Design review of a nanobody against an RNA-binding S4 domain protein

The target is an RNA-binding S4 domain-containing protein from Actinomycetes, possibly just one domain of it. The site combines a helix bearing acidic side chains, neighbouring strand and loop residues, and a stretch near the N-terminus.

Target sequence: MFSVSRRAAIWVKREDRGMSDIHDAVPIRDESIRLGQFLKLANLIESGAEAKEVIADGLVSVNGEVEVRRGRQLRDGDVVEIGGMTARVSSQS

Starting nanobody: DVQLVESGGGLVQPGGSLRLSCAASGFNFSSYVLGWFRQAPGKEREFIGSIIWKLGITFYAVSEKGRFTISRDNSKNTLYLQMNSLRPEDTAVYYCAAIMGGRGPTLSYWGQGTLVTVSS

Co-folded model of the target and the binder:
Amino acid sequence: MFSVSRRAAIWVKREDRGMSDIHDAVPIRDESIRLGQFLKLANLIESGAEAKEVIADGLVSVNGEVEVRRGRQLRDGDVVEIGGMTARVSSQS
Amino acid sequence: DVQLVESGGGLVQPGGSLRLSCAASGFNFSSYVLGWFRQAPGKEREFIGSIIWKLGITFYAVSEKGRFTISRDNSKNTLYLQMNSLRPEDTAVYYCAAIMGGRGPTLSYWGQGTLVTVSS
């Protein structure tokens, strides 16, 4: 059986190509937010227990780097990736 | 070796339904995200959705949320894509992919694809 191995590509939802940062941006109230809390806020994970597990298992990246600490502080402009989905932290102004 | 084999494609009438399968082998699924993509003639490959294998958590591209459902059968190492209310613009080659999330450079594996044709 043919198998393909190549560098993975994580891409943005194709239907949102009209340069709408609002669809990829998730506003936070404070200057920063913990990674585990952000996953829930962005509706990527439903519970804290799930967030803890996916982070510990190395399934979450911040700015292209795997992050295993659920308490990692995220600030404006940070990009979180899980499951081929991305969400960007936005400090509202 | 990691292997992904899609099946279930074929000809279906508009408004119909079809379930695609992706048989996966050759790796420990607990750290993997599996996904479905499609590519219509002359277009770029399009993300449909994905599932975190261990937890069953699914993600969908916005346009596909109402008609397509991703699931898996852990005992058969098989990923599914249930497609309902099919339209001619759903005609494409459908690909299964596996992404080892978060380990070094992100790695992906792709199947050979299965053709879905939606036509009267």
């Amino acid at each position: 059986m043919f198998s393909v191995s190549r560098r993975a590509a994580i891409w943005v939802k194709r239907e949102d190509r009209g340069m709408s940062d609002i669809h990829d941006a998730v506003p936070i109230r404070d200057e920063s937010i913990r990674l585990g809390q952000f996953l829930k806020l962005a509706n990527l994970i439903e519970s804290g227990a799930e967030a803890k597990e996916v982070i510990a298992d190395g399934l979450v990246s911040v700015n292209g780097e795997v992050e295993v600490r659920r308490g990692r502080q995220l600030r404006d402009g940070d990009v979180v990736e899980i499951g081929g989905m991305t969400a960007r932290v936005s400090s509202q102004s | 070796d990691v292997q992904l084999v899609e099946s279930g494609g074929g000809l279906v009438q508009p408004g119909g339904s079809l379930r695609l399968s992706c048989a996966a082998s050759g790796f420990n699924f607990s750290s993997y995200v599996l996904g479905w993509f499609r590519q219509a003639p002359g277009k770029e490959r399009e993300f449909i959705g994905s599932i975190i294998w261990k937890l069953g958590i699914t993600f969908y591209a916005v346009s596909e949320k109402g008609r397509f459902t991703i699931s898996r059968d852990n005992s058969k190492n098989t990923l599914y894509l249930q497609m309902n209310s099919l339209r001619p613009e759903d005609t494409a080659v459908y690909y299964c992919a596996a992404i080892m999330g978060g380990r070094g450079p992100t790695l992906s594996y792709w199947g050979q694809g299965t053709l879905v044709t939606v036509s009267s």

Every structure and outcome here is predicted, and none is measured. Numbering runs sequentially along each chain and follows no antibody scheme.

In the starting model, the binder's CDR2 spans the target's acidic helix, Leu44 and the Ile82 to Met85 segment. CDR1 touches target Gly83, while the framework and CDR3 meet target Val4, Ala8, Trp11 and Arg14. Each round makes one mutation in the binder, always on the best design so far.

Round 1 tests Phe59Ile in CDR2, which ranks below the starting design for predicted binding. The phenylalanine lies against target Leu44, Ile82, Gly83 and Met85, whereas isoleucine reaches only Ile82 and Met85. The pose shifts and binder Ile52 picks up target Val54, but this apparently cannot replace the ring's broad coverage. Phe59 stays.

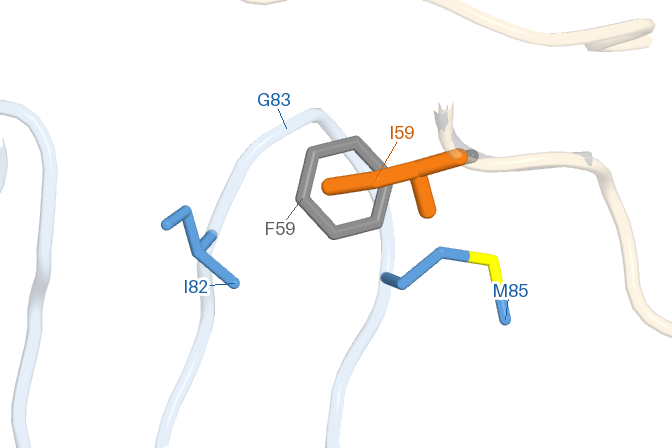
Phe59Ile near target Ile82, Gly83 and Met85, with the old binder laid onto the new pose, the old side chain gray, the new one orange and target residues blue. In every panel, a dashed line is a polar contact in that particular model; the text counts only contacts that most of the models share.

In round 2, Tyr109Phe in CDR3 is expected to leave binding about as strong as before. Tyrosine rests on target Val4. Without the hydroxyl, and in a shifted pose, the ring only grazes target Arg7. This contact with Val4 therefore seems to matter little, and the mutation is not kept.

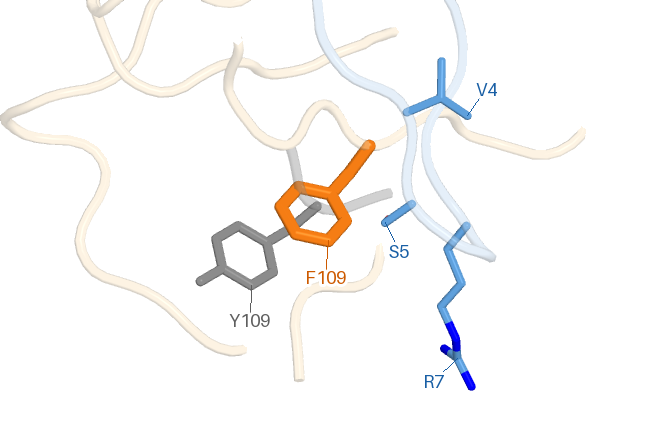
Tyr109Phe with target Val4, Ser5 and Arg7.

Round 3 scores Ser50Arg in CDR2, and the predicted verdict is a large loss. Serine hydrogen bonds to the backbone of target Gly83. With arginine the binder cannot be placed reliably, so its new contacts are unknown. A long, charged side chain plausibly has no room so close to the target's backbone.

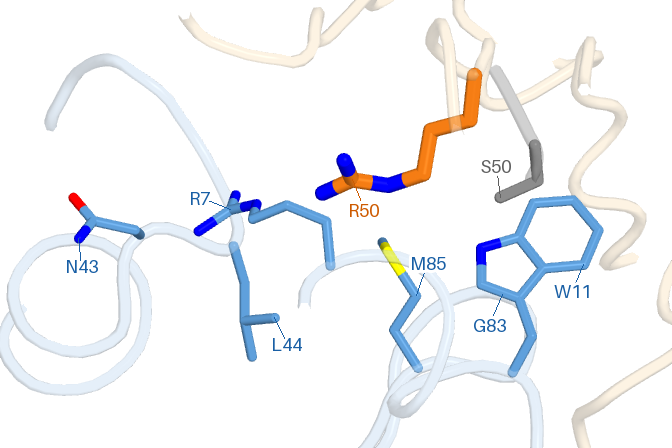
Ser50Arg with target Arg7, Trp11, Asn43, Leu44, Gly83 and Met85.

Round 4 compares Ser50Gly with the unchanged starting design, and its modelled binding is judged far worse. Glycine has no hydroxyl to offer target Gly83, and again no trustworthy pose emerges. Since enlarging and removing the side chain both do badly, the position probably needs serine's small size and its hydrogen bond together. Ser50 stays.

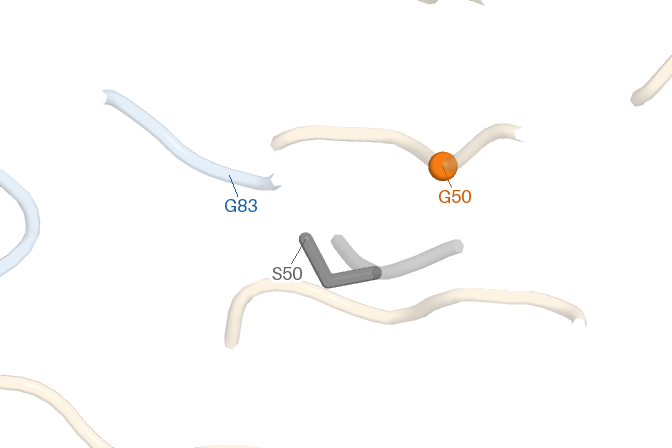
Ser50Gly with target Gly83.

In round 5, the CDR3 variant Pro105Gly ranks about level with the starting design for predicted binding. Neither residue holds a lasting contact with the target. The binder shifts, bringing its Val33 and Ser50 against target Trp11, but these contacts and a presumably looser loop yield no net benefit. Proline is retained.

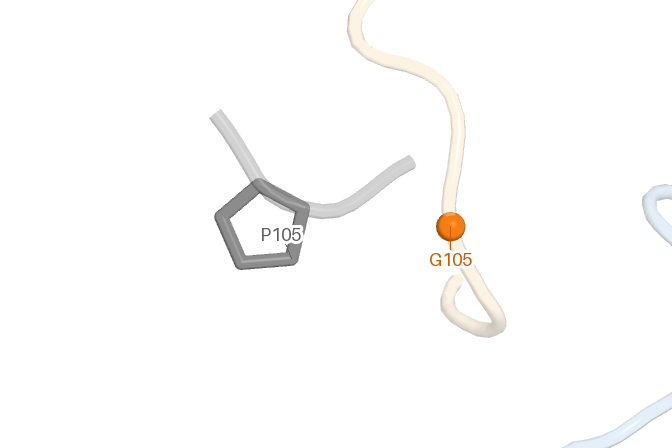
Pro105Gly, with the old binder overlaid on the new pose and no target residue near enough to draw.

Round 2's loop, CDR3, is also the site of round 6, where Gly102Asp is expected to make little difference to binding. Glycine skims target Gly58, Ser61 and Val66, and aspartate skims target Asp57 and Gly58. The pose moves and binder Val33 meets target Trp11, but the new carboxylate finds no firm partner. Glycine is retained.

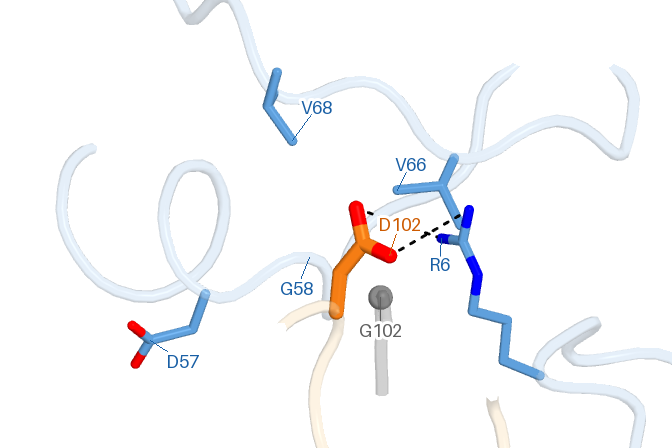
Gly102Asp with target Arg6, Asp57, Gly58, Val66 and Val68, the old binder overlaid on the new pose.

Round 7 scores Tyr32Val in CDR1, and the predicted verdict is a large gain. Both residues only brush target Leu59, so their own contacts do not explain it. Elsewhere, binder Val33 gains target Trp11 and binder Ile52 gains target Val54. The smaller side chain may let its neighbours settle, although each of those contacts has appeared before without a gain. This becomes the best design so far.

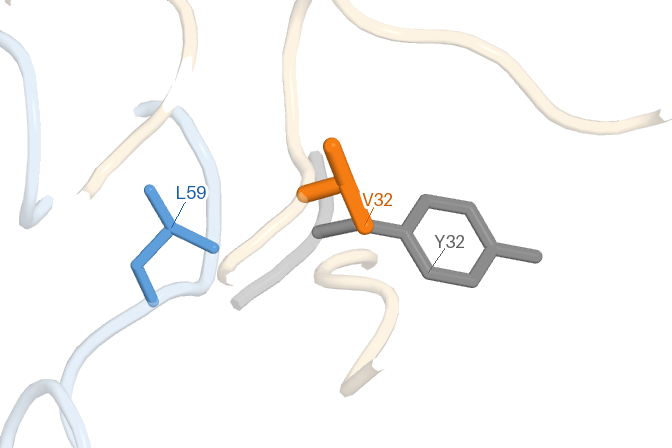
Tyr32Val with target Leu59.

Round 8 adds Leu34Phe in CDR1 to the Val32 design, and modelled binding is judged worse. Leucine has a marginal contact with target Trp11, while phenylalanine has no stable one, and binder Ile52 loses target Val54. The larger ring may disturb the packing that supports the binder's loops. Leu34 stays.

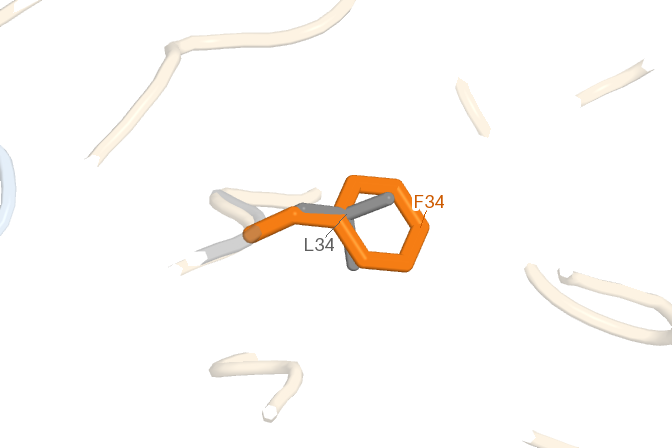
Leu34Phe, with the old binder overlaid on the new pose and no target residue within drawing range.

In round 9, the CDR2 variant Ile57Trp ranks far below the best design so far for predicted binding. Isoleucine sits against target Glu50. Tryptophan reaches target Arg6, Ile45, Glu50 and Val54, but the binder adopts a different pose. The indole probably does not fit the earlier arrangement, and touching more residues does not compensate. Ile57 stays.

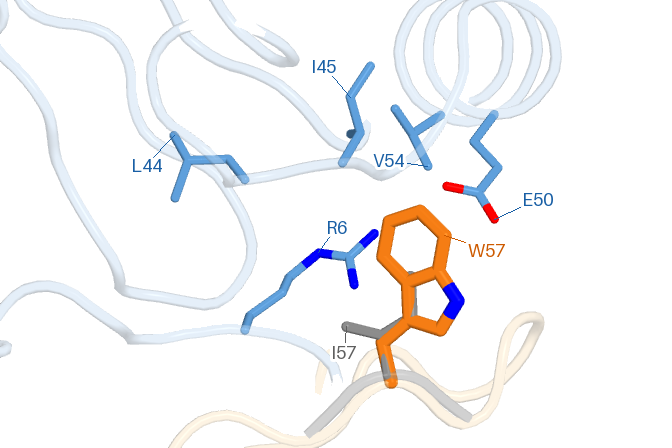
Ile57Trp with target Arg6, Leu44, Ile45, Glu50 and Val54, the old binder overlaid on the new pose.

In round 10, Leu55Val in CDR2 is expected to weaken binding. Leucine lies against Glu53 on the target's helix, whereas valine, in a shifted pose, only just reaches target Glu53 and Val54. Glutamate offers nonpolar carbons as well as charge, and valine appears too short to cover them. It is not kept.

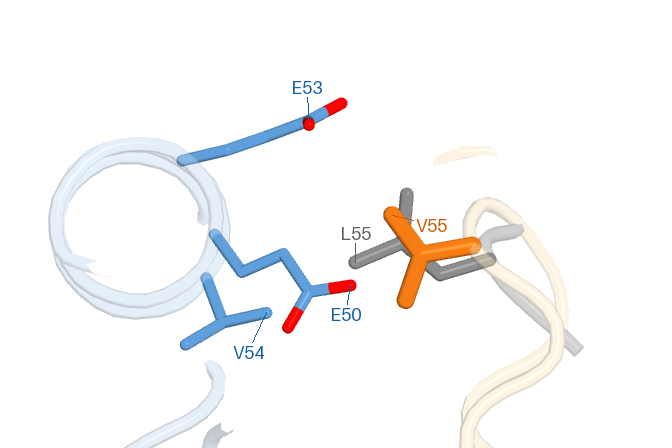
Leu55Val with target Glu50, Glu53 and Val54.

Round 11 scores Leu55Ile, and the predicted verdict is a loss. The pose shifts and the side chain trades target Glu53 for Glu50. Isoleucine matches leucine in size but, like valine, branches next to the backbone. Together the two rounds suggest that leucine's shape matters beyond its hydrophobicity, and Leu55 stays.

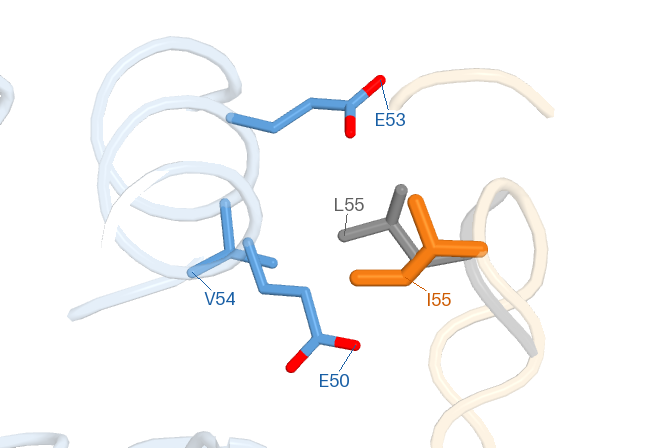
Leu55Ile with target Glu50, Glu53 and Val54, the old binder overlaid on the new pose.

Round 12 compares Ser31Glu in CDR1 with the best design so far, and its modelled binding is judged worse. Serine lightly touches target Asp57 and Leu59, and glutamate keeps only the latter. As the pose shifts, binder Val33 and Phe37 lose target Trp11, and binder Phe47 loses target Gly84. Repulsion from Asp57 is a plausible cause. Ser31 stays.

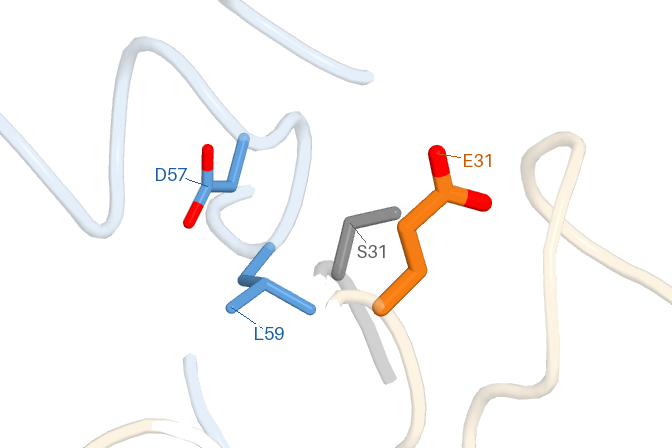
Ser31Glu with target Asp57 and Leu59.

In round 13, the CDR3 variant Leu107Phe ranks far above the best design so far for predicted binding. Leucine has no lasting target contact, but phenylalanine lies on target Gly83, where the lack of a side chain probably leaves the backbone open to a flat ring.

The pose also shifts. Binder Ser31 settles against target Asp57, binder Pro105 meets target Ser61, and the backbones of binder Gly102 and target Gly58 form a hydrogen bond. Binder Val33, Phe37 and Ala97 all release target Trp11, which suggests those contacts are dispensable. Phe107 is carried forward with Val32.

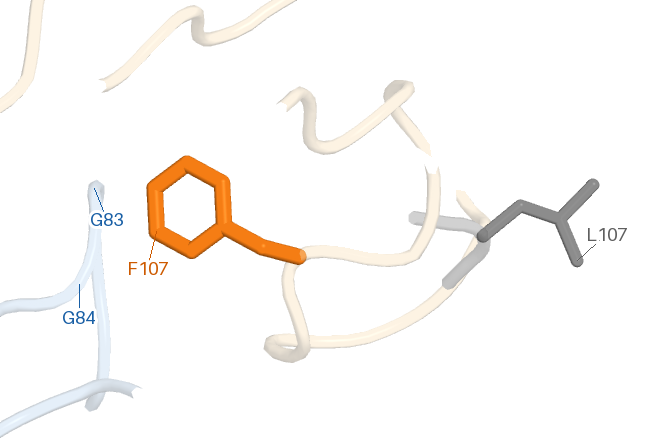
Leu107Phe with target Gly83 and Gly84, the old binder overlaid on the new pose.

In round 14, Gly104Trp in CDR3 is expected to weaken binding greatly. Glycine grazes target Ser61 and Val66, while tryptophan finds no steady partner. The binder shifts, and its Ser31, Arg45 and Ile52 lose target Asp57, Phe2 and Val54, respectively. The loop may need glycine's compactness or backbone freedom here. Gly104 stays.

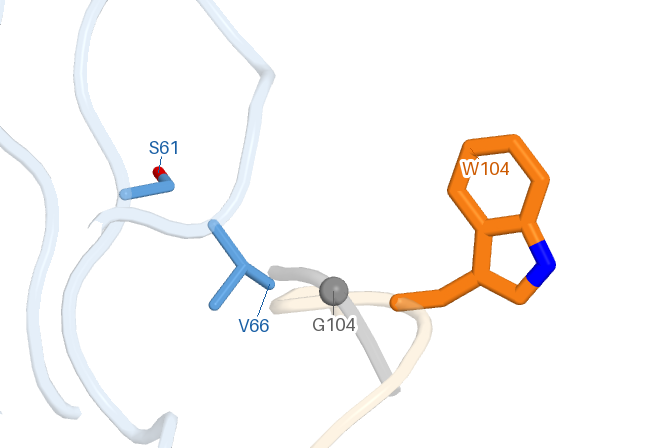
Gly104Trp with target Ser61 and Val66.

Round 15 scores Phe59Ile, now alongside Val32 and Phe107, and the predicted verdict is a loss. The pose shifts, and of the ring's contacts with target Leu44, Ile82, Gly83 and Met85, isoleucine keeps only Met85. The same outcome in two backgrounds supports a need for a broad side chain on this patch. Phe59 stays.

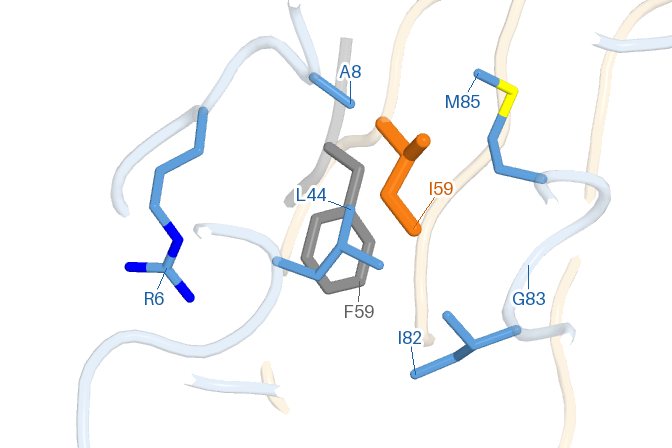
Phe59Ile with target Arg6, Ala8, Leu44, Ile82, Gly83 and Met85.

Round 16 compares Thr106Lys in CDR3 with the best design so far, and its modelled binding is judged about equivalent. Neither side chain engages the target consistently, which may be why the added charge is tolerated. A shift in pose separates binder Arg45 from target Phe2 at no evident cost. Threonine is retained.

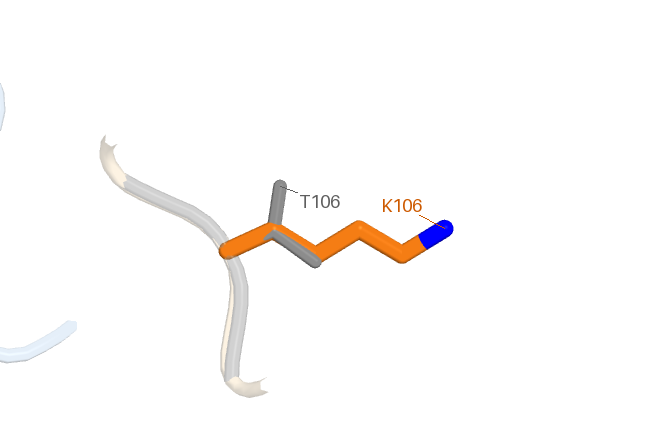
Thr106Lys, with the old binder overlaid on the new pose and no target residue close enough to show.

In round 17, the CDR2 variant Lys54Arg ranks about level with the best design so far for predicted binding. Both residues form salt bridges with target Glu53 and Asp57, although the pose moves and binder Leu55 loses target Glu50. Either positive group seems to suit this acidic pair. Lysine is retained.

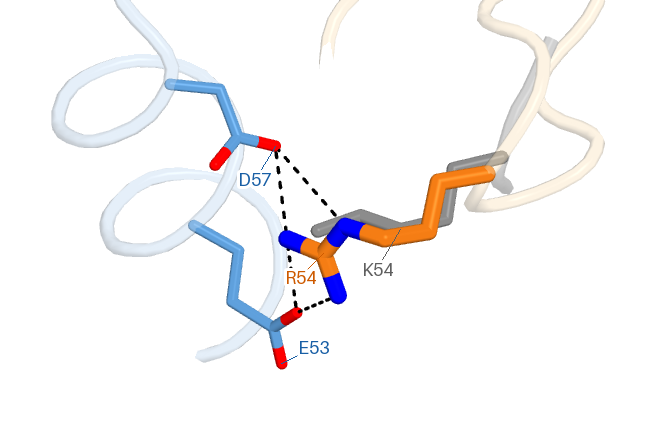
Lys54Arg with target Glu53 and Asp57.

In round 18, Val33Ala in CDR1 is expected to leave binding much as it is. Valine rests on target Leu59 and Gly83, while alanine only brushes Leu59. In the shifted pose, binder Ile99 reaches target Gly83 and binder Phe107 reaches target Gly84, while binder Arg45 leaves target Phe2. The added CDR3 packing may offset what alanine gives up. Valine is retained.

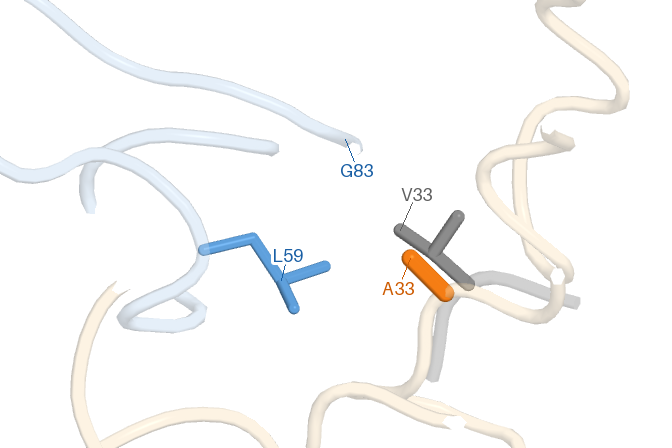
Val33Ala with target Leu59 and Gly83.

The best design overall carries Tyr32Val and Leu107Phe. It ranks far above the start for predicted binding, and its interface is modelled with confidence.

Final nanobody: DVQLVESGGGLVQPGGSLRLSCAASGFNFSSVVLGWFRQAPGKEREFIGSIIWKLGITFYAVSEKGRFTISRDNSKNTLYLQMNSLRPEDTAVYYCAAIMGGRGPTFSYWGQGTLVTVSS

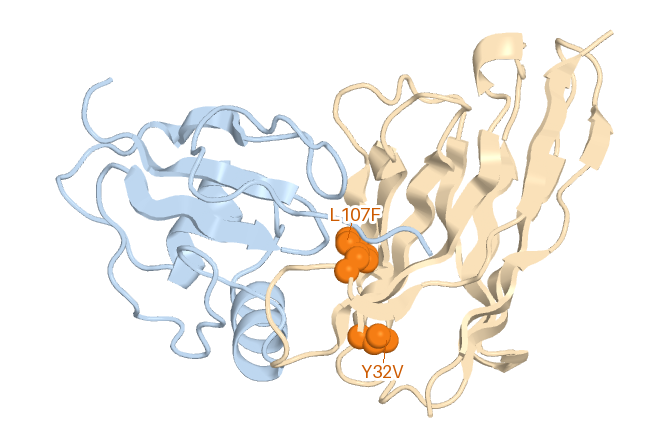
The whole final complex, with the target pale blue, the binder pale orange and the side chains from Tyr32Val and Leu107Phe as orange spheres.

The predictions favor a binder that closes around the target's Ile82 to Met85 segment. Binder position 50 is best as a small serine hydrogen bonded to the backbone of target Gly83. Phenylalanine suits position 59, where it spans target Leu44, Ile82, Gly83 and Met85, and position 107, where it covers Gly83. Along the target's helix, the models support lysine or arginine at binder position 54 against Glu53 and Asp57, with leucine at 55 and isoleucine at 57 beside it. Binder Ile52 links target Val54 and Ile82, though no round varies it. Valine is much preferred to tyrosine at binder position 32, probably for an indirect reason.

The predictions disfavor arginine or glycine at binder position 50, isoleucine at 59, branching next to the backbone at 55, and glutamate at 31 near the acidic helix. They also disfavor the aromatic bulk tried at 34, 57 and 104, so a ring appears to help only where the target has room for it. The substitutions at binder positions 33, 102, 105, 106 and 109 are roughly neutral in the backgrounds tested, and contacts with the target's N-terminal stretch look less worth protecting than those around its Gly83 and acidic helix.